The target is an LRAT domain-containing protein from Daphnia: MDSISLNADSWTGKLVFTEFDHKGSACIRSEWTHSCLRTDLLMGEICANNNITVIRLYKEHVNPVTSELVHHAFVVFKTESRWKYSIERNKTCITLQRSKCLNDILHAACGGFADTSEQKGKGSIGKVVHFLWRNNYLGEHYHPLRSNCIQFASRIFRAFSIQSDALPIHVCDSSDDDPDNYEC

The starting design is a 68-residue minibinder: GVDPADTRRDRDSLLAIARDRRRRFPDPARFREVFDRVQRALLAYHRDYPGYANFEAAFALAERELFG

The predicted pose of the binder on its target:
Amino acid sequence: MDSISLNADSWTGKLVFTEFDHKGSACIRSEWTHSCLRTDLLMGEICANNNITVIRLYKEHVNPVTSELVHHAFVVFKTESRWKYSIERNKTCITLQRSKCLNDILHAACGGFADTSEQKGKGSIGKVVHFLWRNNYLGEHYHPLRSNCIQFASRIFRAFSIQSDALPIHVCDSSDDDPDNYEC
Amino acid sequence: GVDPADTRRDRDSLLAIARDRRRRFPDPARFREVFDRVQRALLAYHRDYPGYANFEAAFALAERELFG
């Protein structure tokens, strides 16, 4: 239905997994296609048994004064392990990043001023990857309105949050990282 | 390229988003200001998106429907 004339710089259909080393340098560890996401071997390699304790939705604003112009969003997971993960849909792929230092992820993901929403999390990183497979997110091409970073981040956040009557913007988690790092 | 069917689909998506957001802006002048700023930001962010011309046309159609 939509034209296949989208250029070669467009959607790759891949989940790109990166990891930051102890010096804060990122490297691509793996690039997976849709069929790869369902295997237990892949889950064991990436994220098996990393239960999510806290989930945050970051929304980057074009104008930090008004906070009305959200144009970029991504999700951060804190897990029972030392790893912090982020997931993001961009124009070419879905990225999954991990680091032992939250600021590595935030510096890589934020280009501007961002607000956060935070909830207790459920599930595990392995279940997040399975969710991508189940819903065929790698087969869904990026679109600015119907399949973009904001829509994707919101869906992930809703799926892996323990819902409350309200979704407040929470202040910092006092137990670890700088939870409200707008400077990245 | 611009495809009229894709433009209408994108217009409808923009209208759905704008109507959902309108509930947060009872002042019509304020809503228009926010719409204009969102349009500029999204078009700037997607300048290198292959469907840019279609997306830009869809914004123009949505603006006409929302504001006359």

The site consists mostly of loops. The binder's three helices meet a target loop running from Tyr142 to Arg146, whose middle residues, Pro144 and Leu145, are nonpolar. Helix 2 also reaches target Val62, Leu69, His71 and Lys91. Every complex described here is a model, and every outcome is a prediction drawn from it, not a measurement. Each trial mutates the incumbent, the best design so far.

What happens with Tyr45Met and His46Leu in helix 2? The pair is predicted to be damaging. Tyr45 lies against target His71 and Lys91, while His46 hydrogen-bonds to target Tyr142, which leucine's side chain cannot do. The variant has no reliable placement, so its contacts are unknown.

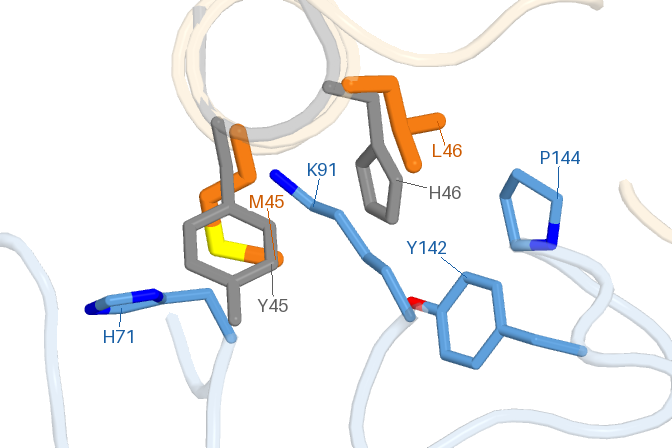
Tyr45Met and His46Leu overlaid on the incumbent's pose, with old side chains gray, new ones orange, and target His71, Lys91, Tyr142 and Pro144 blue. Only one of the repeated predictions is pictured each time, with dashes for its possible hydrogen bonds; the text goes by what most predictions agree on, which may be fewer bonds.

How about Asp10Tyr in helix 1, with His46Tyr? A weaker binder is expected. Asp10 hydrogen-bonds to target His143 and forms a salt bridge with target Arg146. Bulky rings may disrupt the polar contacts at either position, though the new pose is uncertain.

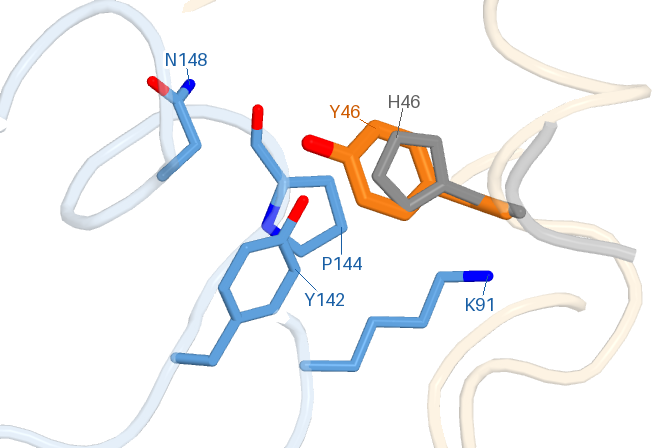
His46Tyr overlaid on the incumbent's pose, near target Lys91, Tyr142 and Pro144.

What do Leu14Met in helix 1 and Pro50Leu in the loop after helix 2 do? They are predicted to be damaging. Leu14 rests on target Leu145, and Pro50 on target Asn7. Both positions stay nonpolar, so shape or flexibility may matter, but there is no dependable complex to inspect.

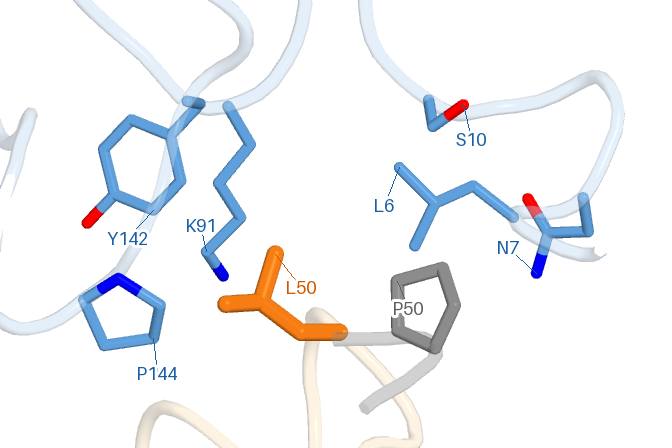
Pro50Leu overlaid on the incumbent's pose, near target Leu6, Asn7 and Ser10.

And Arg9Ala with Asp10Gln, in helix 1? This variant is expected to bind more weakly. Alanine removes a positive charge near target Arg146, but also the long side chain lying against it, and glutamine cannot keep the salt bridge. With the pose unresolved, neither can be singled out.

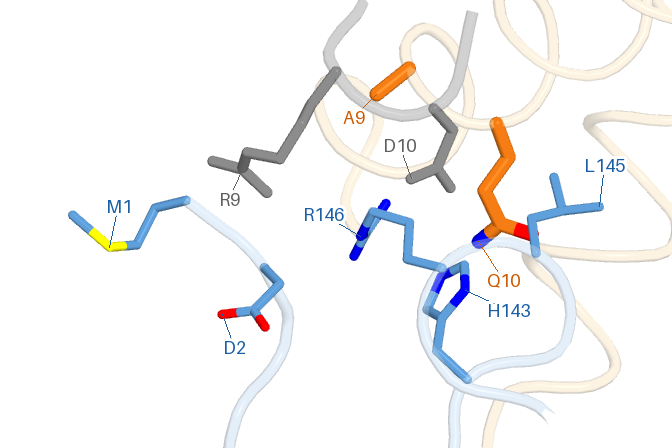
Arg9Ala and Asp10Gln near target His143, Leu145 and Arg146.

What follows from Phe25Arg, in the loop before helix 2, and Arg30Lys within that helix? The prediction is weaker binding. Phe25 only grazes target Glu68, Arg30 has no lasting partner, and the variant cannot be placed reliably. The contacts leave this result unexplained.

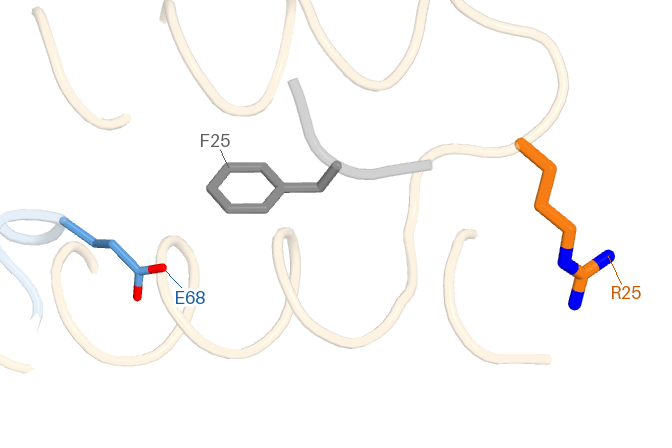
Phe25Arg overlaid on the incumbent's pose, beside target Glu68.

How does Arg37Glu in helix 2 fare with Pro50Ala? The pair is predicted to be highly advantageous and enters the incumbent. Where arginine only skims the target, Glu37 hydrogen-bonds to target Asn63. Position 50 leaves target Asn7 to brush target Ala8, Asp9 and Ser10, and the binder shifts. The new bond, a more flexible loop, or both may let it settle better.

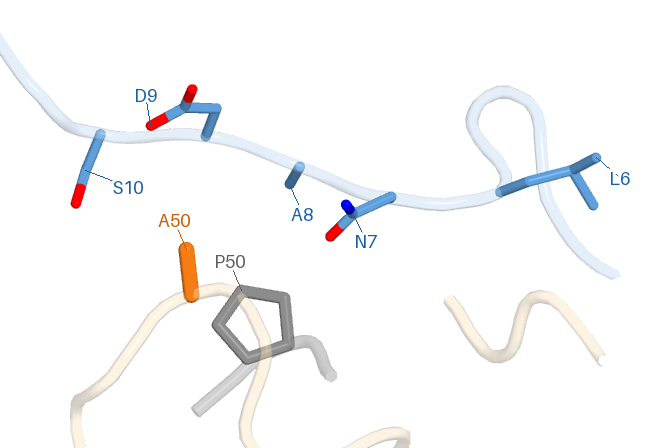
Pro50Ala beside target Asn7, Ala8, Asp9 and Ser10.

What of Gly1Ser, at the amino terminus, with Ala50Ser? They are predicted to be tolerated, without gain, so the incumbent stays. Position 1 loses a faint contact with target Asn7, and Ser50 brushes the same residues as alanine. Neither hydroxyl seems to find a partner.

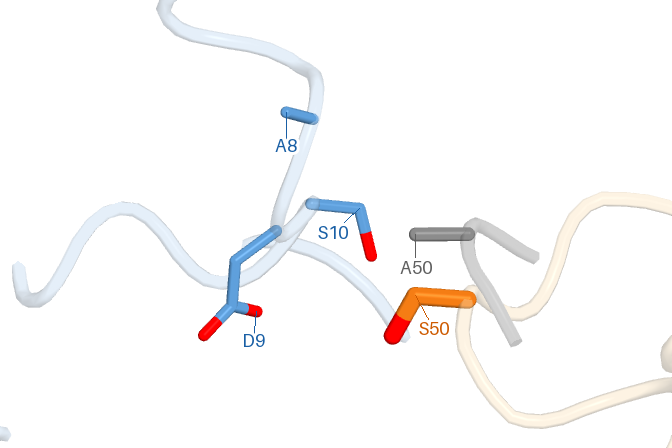
Ala50Ser beside target Ala8, Asp9 and Ser10.

Where do Phe25Trp and Glu37Asp lead? Expected binding is about the same, and neither is kept. The shorter aspartate loses the hydrogen bond to target Asn63, while Trp25 settles on target Leu69 and binder Ser13 on target Leu145. Gains and losses may cancel.

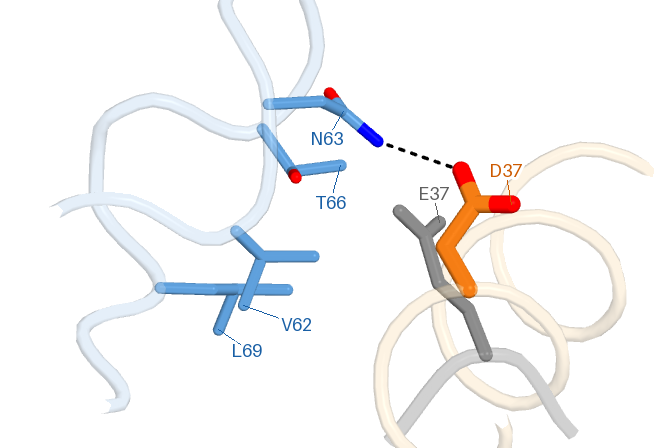
Glu37Asp near target Val62, Asn63, Thr66 and Leu69.

What if Glu37Asp comes instead with Asp48Glu, in the loop after helix 2? That combination is predicted to be damaging. The bond to target Asn63 goes again, and position 48 loses its salt bridge and packing with target Lys91. Both charges are preserved, which suggests that side-chain length matters.

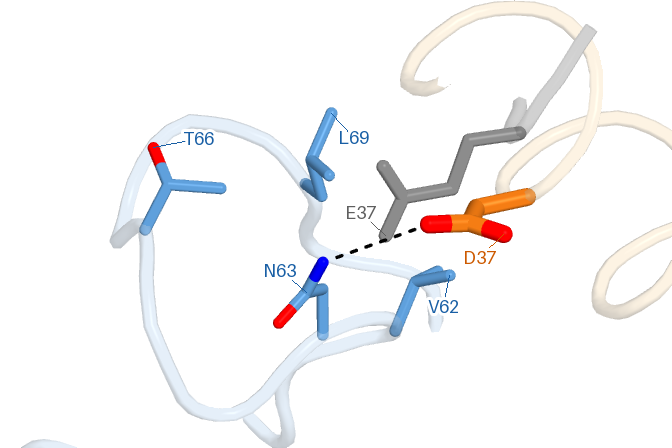
Glu37Asp with target Val62, Asn63, Thr66 and Leu69.

How do Asp6Glu in helix 1 and Phe55Leu in helix 3 turn out? They give an expected stronger binder, the new incumbent. The longer Glu6 reaches target Arg146 for a salt bridge, and leucine keeps the ring's contacts with target Pro144 and Leu145. Binder Ser13 also gains packing against target Leu145 and a hydrogen bond to target Arg146. Either mutation could be responsible.

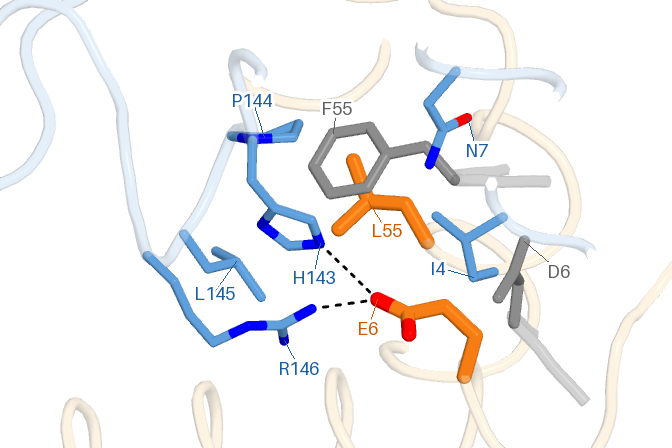
Asp6Glu and Phe55Leu around target Pro144, Leu145 and Arg146.

What comes of Arg9Gln with His46Ser? Together they are predicted to be damaging. Gln9 replaces a like-charge encounter with a hydrogen bond to target Arg146. However, the small Ser46 loses histidine's bond and packing with target Tyr142, and binder Tyr49 leaves that residue too. These losses plausibly outweigh the gain.

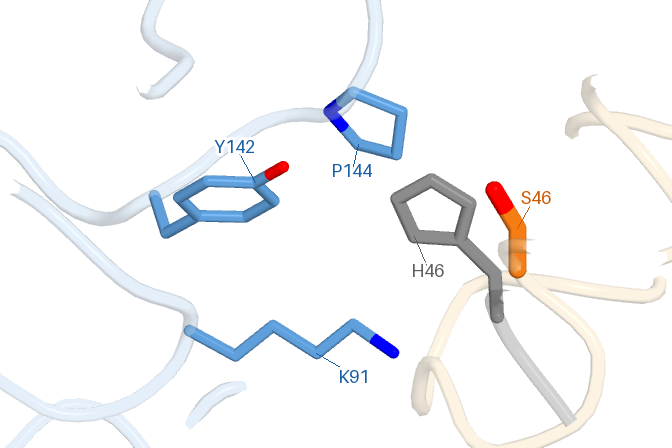
His46Ser near target Lys91, Tyr142 and Pro144.

And Asp3Trp, near the amino terminus, with Ala50Tyr? Predicted binding hardly changes, and the incumbent stands. Trp3, like aspartate, finds no stable contact. Tyr50 lies against target Ala8 and Asp9, perhaps offsetting the loss of binder Glu6's salt bridge.

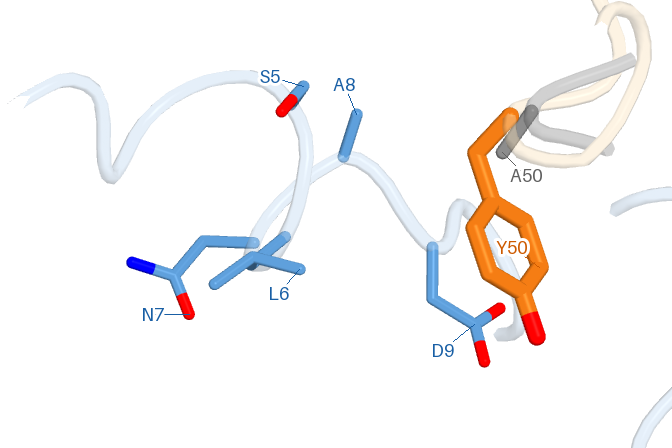
Ala50Tyr beside target Asn7, Ala8 and Asp9.

What is the effect of Tyr45Asn and Leu55Trp? A far weaker binder is expected. Position 45 trades target His71 and Lys91 for target Val70, although Trp55 still meets target Pro144 and Leu145. The binder shifts, parting Ala41 from target Val62 and His46 from target Tyr142. The shorter residue, the larger ring, or both may unseat helix 2.

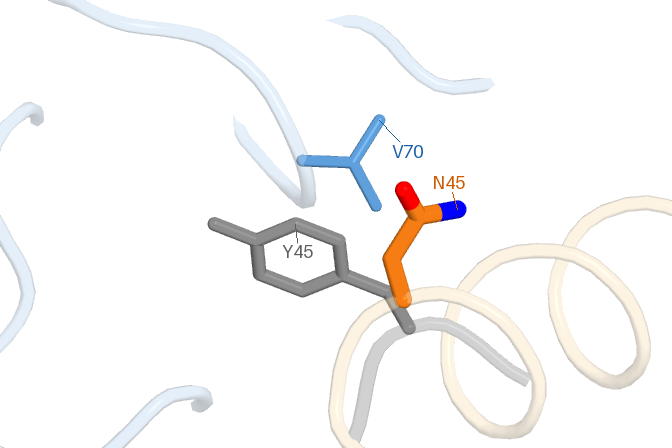
Tyr45Asn beside target Val70, with the incumbent overlaid on the new pose.

How about Leu42Phe in helix 2 and Tyr49Phe in the following loop? They are predicted to be damaging. Phe42 gains packing against target Leu69, Pro144 and Leu145, while position 49 swaps target Tyr142 for target His143. But the binder moves, losing Ser13's bond to target Arg146 and the packing of Ala41 on target Val62 and His46 on target Tyr142. Local gains apparently cost fit elsewhere.

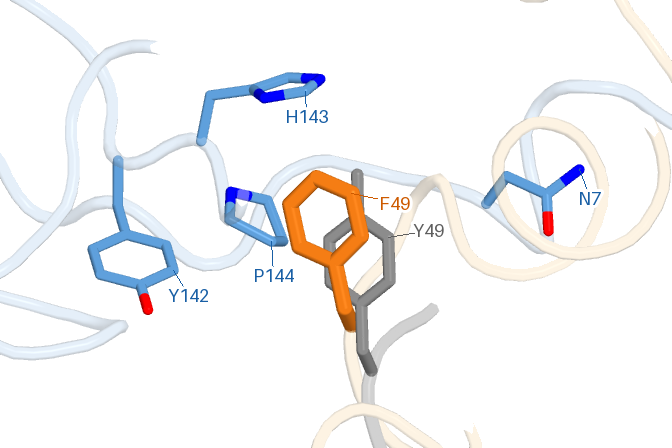
Tyr49Phe near target Tyr142, His143 and Pro144.

What happens with Arg21Leu in helix 1 and Val38Phe in helix 2? These are predicted to be advantageous, and both are carried forward. Position 21 gives up a salt bridge with target Glu68, and Phe38 only grazes target Leu69, where valine sits snugly. Binder Glu37 gains packing against target Val62, but the contacts do not readily explain the improvement.

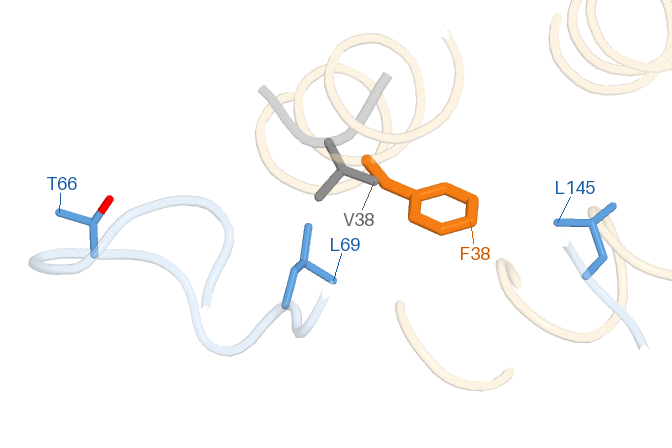
Val38Phe near target Thr66, Leu69 and Leu145.

Where do Asp10Asn and Tyr45Glu take the design? It is expected to be a stronger binder and becomes the incumbent. Asn10 gives up the salt bridge but hydrogen-bonds to target His143 and Arg146 and rests on target Leu145. Glu45 keeps the backbone hydrogen bond with target Lys91 and bonds to target His71. Binder Glu6 also gains a bond to target His143, and binder Leu42 meets target Leu145. The richer polar network may account for the joint gain.

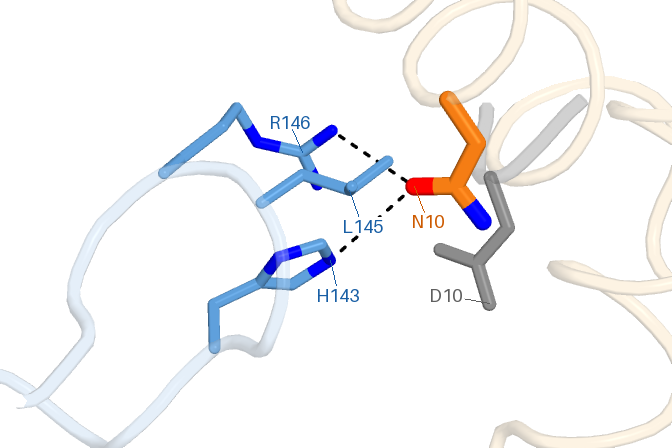
Asp10Asn beside target His143, Leu145 and Arg146.

What do Val34Ala in helix 2 and Leu55Lys do? They are predicted to be severely damaging. Val34 covers target Leu69, and Leu55 covers target Pro144 and Leu145. No trustworthy pose emerges, but shrinking one nonpolar contact and putting a charge into the other could both be costly.

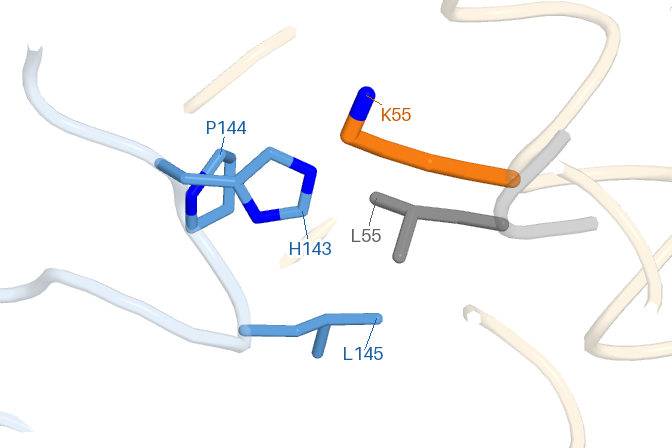
Leu55Lys near target His143, Pro144 and Leu145.

The best design of the series carries Asp6Glu, Asp10Asn, Arg21Leu, Arg37Glu, Val38Phe, Tyr45Glu, Pro50Ala and Phe55Leu. It has a confidently modeled interface and is expected to bind far more strongly than the start: GVDPAETRRNRDSLLAIARDLRRRFPDPARFREVFDEFQRALLAEHRDYAGYANLEAAFALAERELFG

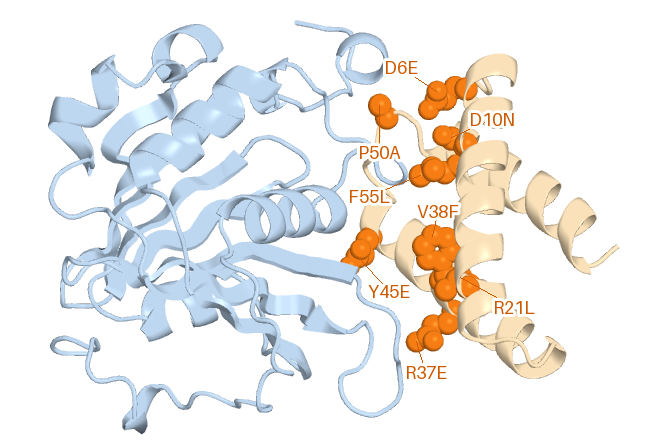
The final complex, with the target pale blue, the binder pale orange, and side chains that differ from the start as orange spheres.

So what does this target want? The predictions favor nonpolar cover for target Pro144 and Leu145, supplied by binder Leu14, Leu42, Tyr49 and Leu55. Beside it they favor polar partners for target His143 and Arg146, from binder Glu6, Asn10 and Ser13, and a histidine at binder position 46 for target Tyr142. Along helix 2 and the next loop, they favor Val34 against target Leu69, Ala41 against target Val62, and acids of suitable reach: Glu37, which ends up bonded to target Ser67, Glu45 for target His71, and Asp48 for target Lys91.

Because the mutations come in pairs, each individual preference is an inference. With that caution, the predictions argue against replacing binder His46, lengthening Asp48, shrinking Val34, putting a charge or a very large ring at position 55, and adding bulk that pulls helix 2 away from its partners.